# Recognition of a Rubrerythrin by a Helical Minibinder

The target is a rubrerythrin from Paenibacillus: MFYRTSEHNGYLPAGELQKAIQGEYEAIRKGRRLQELAPPDHRIYFSRVVEEERQGRLAELTRIYYEHTGCYPVFSKVETPRAYVTGLKATVDDALEAAWNYSDLMLTATDPKVQKLMLRAMNSEMRWVSRLQFLYSNYFHENGDMKHKGTIGIADKQLPS

The starting design is a 93-residue minibinder: DIIEMLERIVRWARRKLRRSSRWFERKFGGGGGDSITARILEVALRIMRRIVDRIQEILNSSDDEEELERAFRPYMIFFNYQVDFFEYLAGRL

Here is the predicted structure of the unmutated complex.
Amino acid sequence: MFYRTSEHNGYLPAGELQKAIQGEYEAIRKGRRLQELAPPDHRIYFSRVVEEERQGRLAELTRIYYEHTGCYPVFSKVETPRAYVTGLKATVDDALEAAWNYSDLMLTATDPKVQKLMLRAMNSEMRWVSRLQFLYSNYFHENGDMKHKGTIGIADKQLPS
Amino acid sequence: DIIEMLERIVRWARRKLRRSSRWFERKFGGGGGDSITARILEVALRIMRRIVDRIQEILNSSDDEEELERAFRPYMIFFNYQVDFFEYLAGRL
């Protein structure tokens, strides 16, 4: 009756999966470097996201890609940050773009399991951006203006253990 | 009856998006839009708009009430999360 849906399976085109997979790979590499550059008191905020959340998501996306193409994804070279503050700002931009892209993939996908994965990924990126904004503001206060520090603690409230 | 309920949900979502967008313009439209917080809120609004546009398309695409209700559910969860996120950050300003 039905032929396999291996090429355009009804969830996502393979090219879109490859782009998401590359993005997660890059974020892991950049995140590890950013953690190394971070002040000691900031480092704890990176491990769970980089080594658990992104690794898990990368594995899930890779499994889906392999199931539908028979191939493993190809990774390209990643330039990592050289300085903490500029790296934080760039990582915010990357995470916001990823959230935007995941929102599109969630709306494109037709398989409920894939939609759920895209939703979780998008939410994770937005939580991460809030954490990064907190870290950026905390660093800025140590080197600049000391006002408004109380309103910047959002990341501690939004990210349950 | 289900279709009418979904139409009311879309109208509610549009009102929420419109109100949030107006607040954002008042707060940041005068040139304060380069902050990280402003960029976060802007992306949240863009995502909310994208969802609203898509649920309207879905509503227009079928007469099958069961299919429509099933298709709407993840988008409504997604939209409500974005609204809660937007309002939380906005309320801290």

The binder lays helices 2 and 3 against a largely helical surface. On helix 2, Ile36, Ile40, Val43 and Ile47 cover a nonpolar strip that includes target Val92, Leu96 and Met122, while Arg39 pairs with target Asp93. Helix 3 sets aromatic rings against target Met106, Leu119 and Met126.

All structures and binding effects here are computed, not measured. Each mutant is made from, and compared with, the baseline, the best design so far.

## 1. S62I and R70D

Were the binder to take on S62I and R70D, the predicted result would be improved binding. Neither the loop position 62 nor position 70 in helix 3 holds a target contact, before or after. Elsewhere, binder Arg50 gains a salt bridge to target Asp104, suggesting an indirect effect. Both mutations enter the baseline.

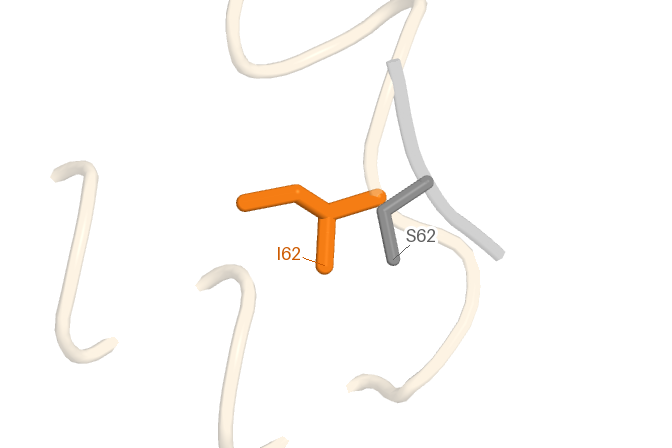
S62I, with the old side chain gray and the new orange; target residues, blue in these close-ups, are too distant to appear. These views use one predicted model apiece and draw its polar contacts as dashes; the discussion ignores those that don't recur across predictions.

## 2. I36W and F78L

For the I36W/F78L mutant, modelled binding is far worse. Binder Trp36 adds contacts, including a hydrogen bond to target Asp93, but the smaller Leu78 loses target Met122. Added contacts evidently need not mean a better fit.

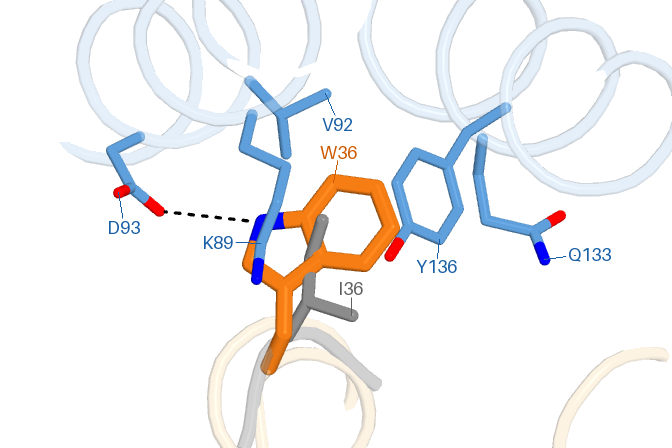
I36W beside target Lys89, Val92, Asp93, Gln133 and Tyr136.

## 3. R46K and E69R

Predicted binding worsens with R46K and E69R. Binder position 46 still meets target Trp100, and position 69 stays out of contact, yet the binder shifts. Lysine lacks arginine's flat guanidinium group, which may suit the indole better, though the charge reversal could also matter.

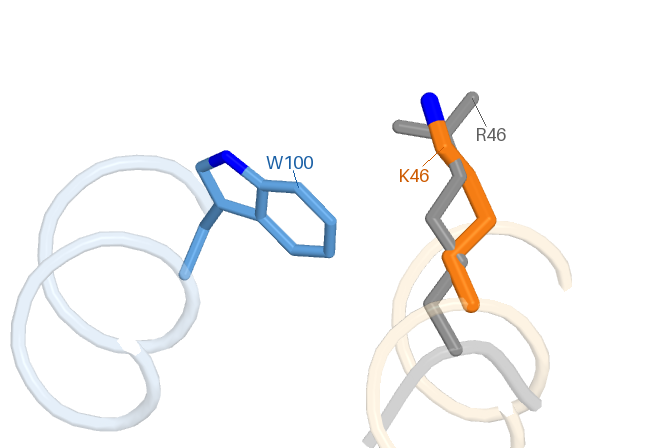
R46K beside target Trp100.

## 4. A44G and F78Y

A44G and F78Y leave the binder likely on par with the baseline. Binder position 44 only grazes target Met126 either way. Tyr78 keeps target Leu119 and Asn123, trading Met122 for Arg120 and Pro160, so another aromatic ring seems acceptable. Neither mutation is kept.

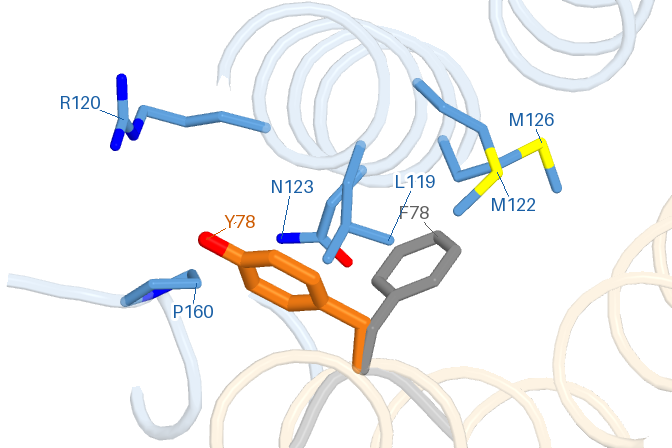
F78Y among target Leu119, Arg120, Met122, Asn123, Met126 and Pro160.

## 5. I36L and I77D

With I36L and I77D, the expected result is better binding. Binder Leu36 meets target Val92 and Tyr136 just as isoleucine does, while Asp77 gives up target Pro160. The contacts hardly explain the gain; leucine's greater helix propensity may contribute. This becomes the baseline.

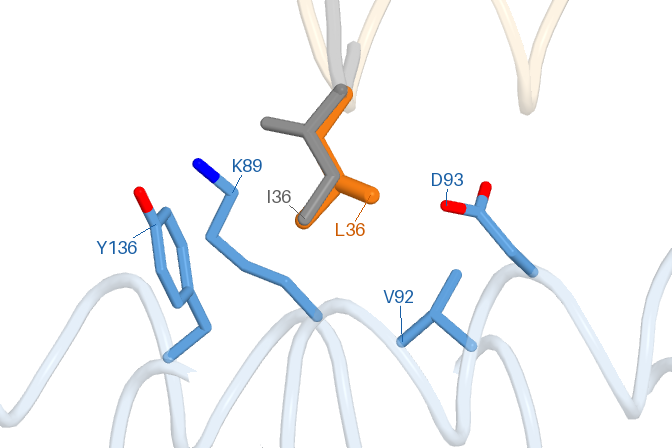
I36L beside target Lys89, Val92, Asp93 and Tyr136.

## 6. Y75L and Y81F

The Y75L/Y81F mutant is predicted to bind far worse. Binder Tyr75 rests on target Met106 and Leu119, whereas leucine holds neither. The binder shifts, Phe81 leaves target Met126 and Arg127, and binder Arg50 loses its salt bridge.

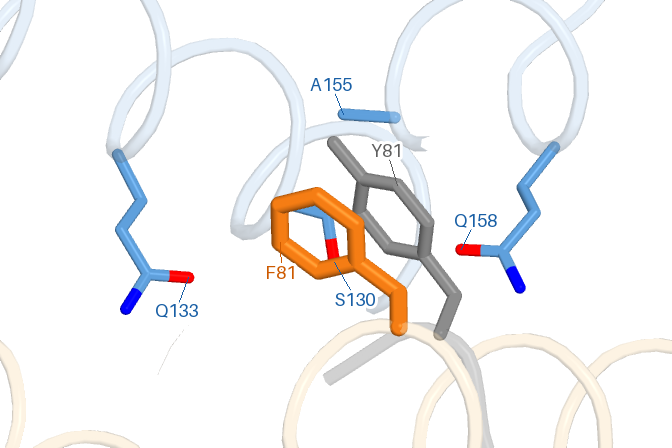
Y81F near target Ser130, Gln133, Ala155 and Gln158, with the old binder overlaid on the new pose.

## 7. R39K and R92M

Modelled binding holds with R39K and R92M. Binder Lys39 preserves the salt bridge to target Asp93, suggesting that either cation serves. Binder position 92 only brushes the target in both forms. The baseline stands.

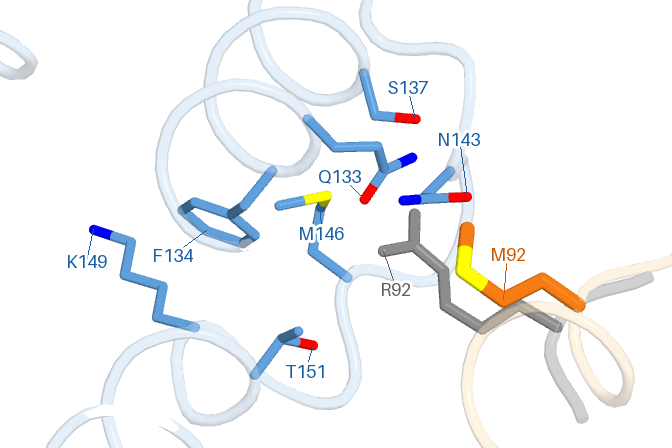
R92M near target Gln133, Phe134, Ser137 and Thr151.

## 8. L36F, I40K and R50Y

L36F, I40K and R50Y likely make a far poorer binder, and no reliable pose emerges. In the baseline, binder Ile40 nestles among target Val92, Leu96 and Val129, an awkward place for a charge. Tyrosine also cannot reproduce binder Arg50's salt bridge. The individual contributions remain unresolved.

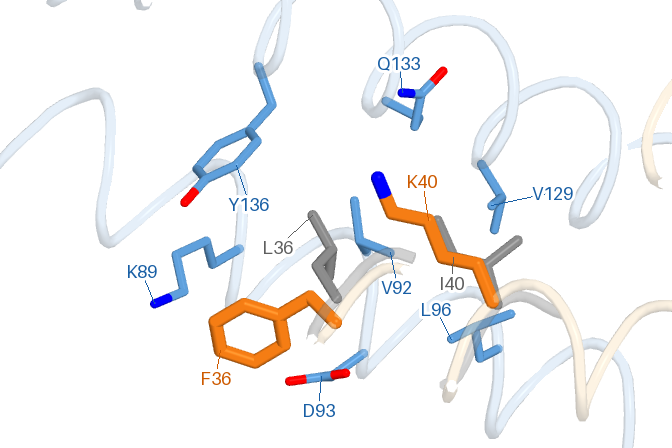
I40K and L36F overlaid on the earlier pose, near target Val92, Leu96, Val129 and Tyr136.

## 9. Y75L and G91P

Were the binder to adopt Y75L and G91P, the prediction would be a large loss of binding. Binder Leu75 again abandons target Met106 and Leu119 as the pose moves. The repetition implicates the missing ring, although Pro91, which makes no steady contact, could distort helix 3.

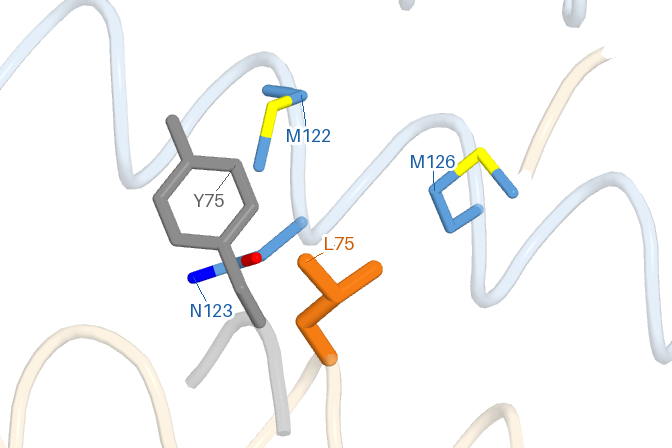
Y75L near target Met122, Asn123 and Met126, with the old binder overlaid on the new pose.

## 10. I47F, Y88W and L89F

For the I47F/Y88W/L89F mutant, computed binding is far weaker. Binder Phe47 adds target Trp100 and Ser103, and Phe89 adds target Ser130, but Trp88 loses target Ile154. Other helix 3 contacts also disappear, so the combined bulk may prevent close seating.

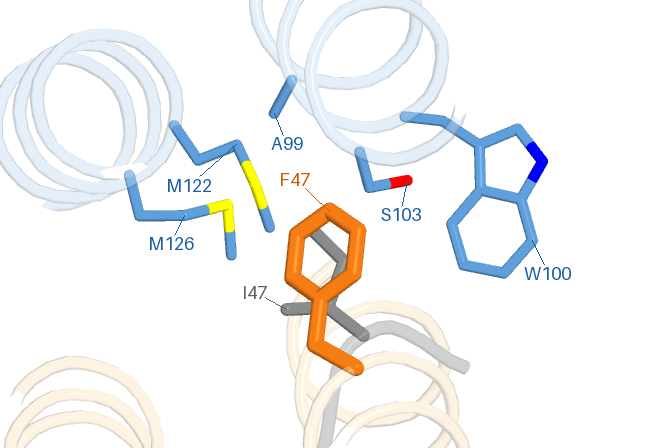
I47F among target Ala99, Trp100, Ser103, Met122 and Met126.

## 11. I47L, R54V and Y81F

Predicted binding improves with I47L, R54V and Y81F. Binder Leu47 exchanges target Ala99 for Trp100 while keeping Met122 and Met126, perhaps a better fit at equal volume. Val54, like the arginine it replaces, only skims the target. Phe81 retains target Met126 and Arg127, which casts further suspicion on Y75L in mutant 6. All three are carried forward.

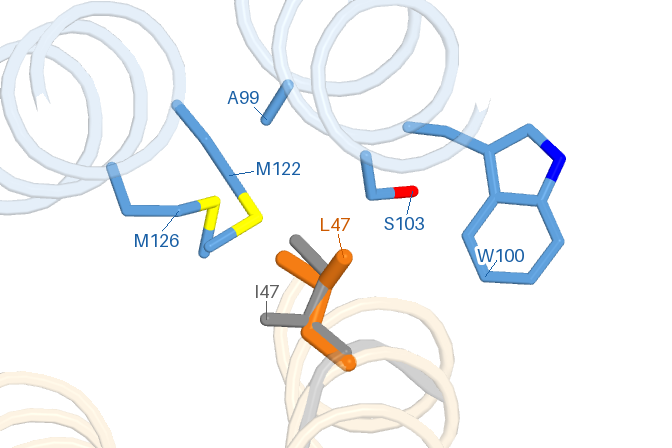
I47L among target Ala99, Trp100, Ser103, Met122 and Met126.

## 12. V54F, F78E and F85Y

V54F, F78E and F85Y likely yield a much poorer binder. Binder Phe54 gains packing on target Met106 and Leu107, and Glu78 pairs with target Arg127. However, the pose shifts, and positions 78, 81 and 85 all lose target Met126. The new ion pair apparently cannot replace that nonpolar cover.

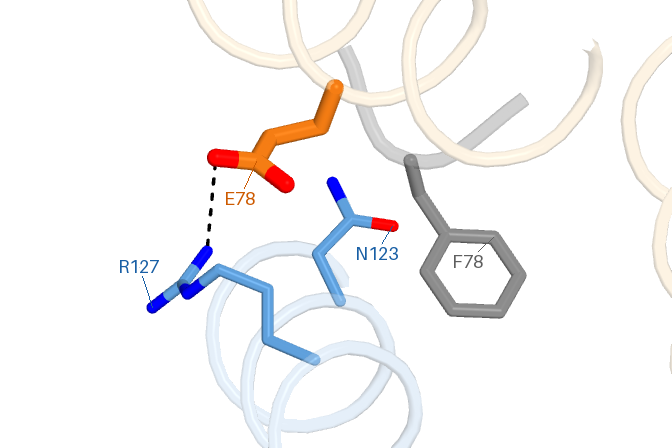
F78E beside target Asn123 and Arg127, with the old binder overlaid on the new pose.

## 13. L47E, F85L and L89I

With L47E, F85L and L89I, the expected result is a severe loss of binding, with no dependable pose. Glutamate would bring charge against target Trp100, Met122 and Met126, plausibly the main cost. The binder also loses the Phe85 ring from target Met126 and Val129.

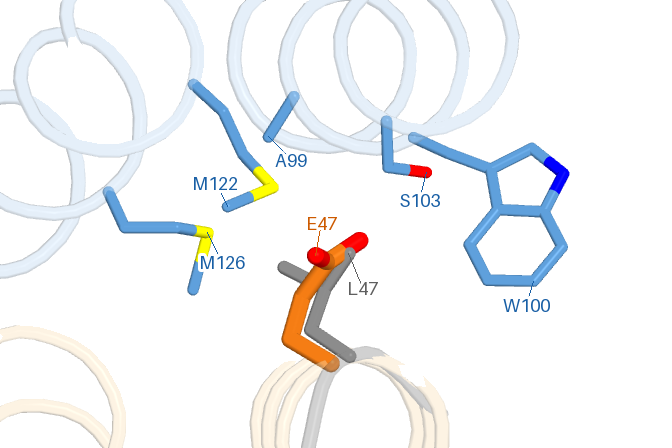
L47E overlaid on the earlier pose, near target Trp100, Met122 and Met126.

## 14. I40N and R50V

The I40N/R50V mutant is predicted to bind far worse, and its placement is uncertain. Asparagine puts a polar amide into binder Ile40's largely nonpolar site. Valine can supply neither binder Arg50's hydrogen bond to target Ser103 nor its salt bridge to Asp104. Either change could be responsible.

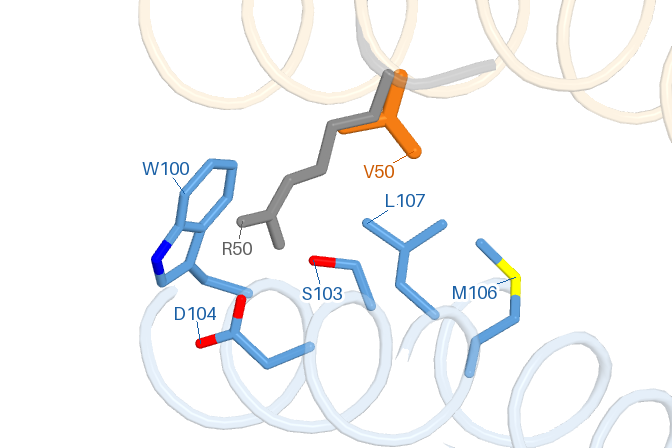
R50V overlaid on the earlier pose, near target Trp100, Ser103, Asp104 and Leu107.

## 15. L36T and I40Y

Modelled binding worsens with L36T and I40Y. Binder Thr36 loses target Tyr136, while Tyr40 leaves target Val92 and Leu96 and reaches Met126 as the pose shifts. Compact aliphatic side chains appear to fit this end of helix 2 better.

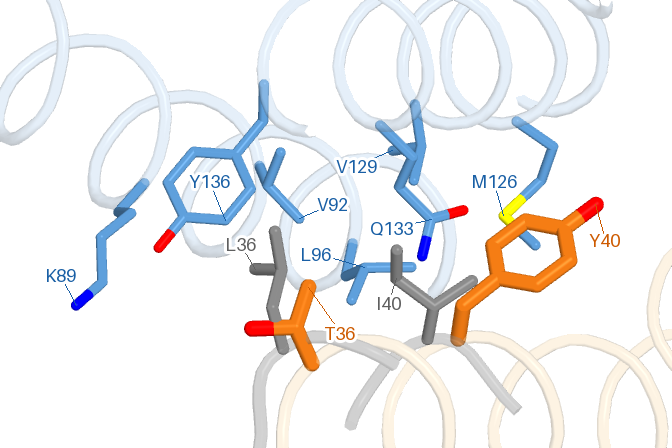
I40Y and L36T near target Val92, Leu96, Met126, Val129, Gln133 and Tyr136.

## What the target wants

The best design is mutant 11, predicted to bind far better than the start through a confidently modelled interface. It carries I36L, I47L, R54V, S62I, R70D, I77D and Y81F.

Its sequence is: DIIEMLERIVRWARRKLRRSSRWFERKFGGGGGDSLTARILEVALRLMRRIVDVIQEILNSIDDEEELEDAFRPYMDFFNFQVDFFEYLAGRL

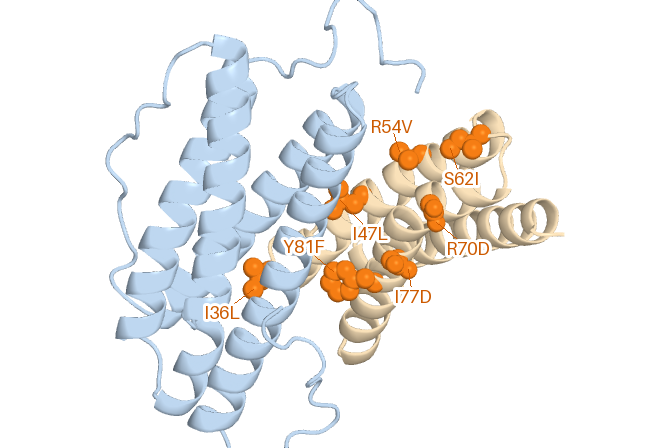
The final complex, with the target pale blue, the binder pale orange and the changed side chains as orange spheres.

Because the mutations come in groups, single-position preferences are inferences. On binder helix 2, the predictions favor medium-sized aliphatic residues at 36, 40 and 47, covering the target from Val92 and Leu96 to Met122 and Met126. Alongside, they favor a cation at 39 for target Asp93, arginine at 46 against Trp100, and arginine at 50 for Ser103 and Asp104.

On binder helix 3, they favor aromatic rings: Tyr75 over target Met106 and Leu119, and phenylalanines at 78, 81 and 85 around target Met126, with tyrosine apparently tolerated at 78. They disfavor charge at 40, 47 or 78, large rings at 36, 40 or 47, and leucine in place of the helix 3 aromatics, even where a substitution adds contacts of its own.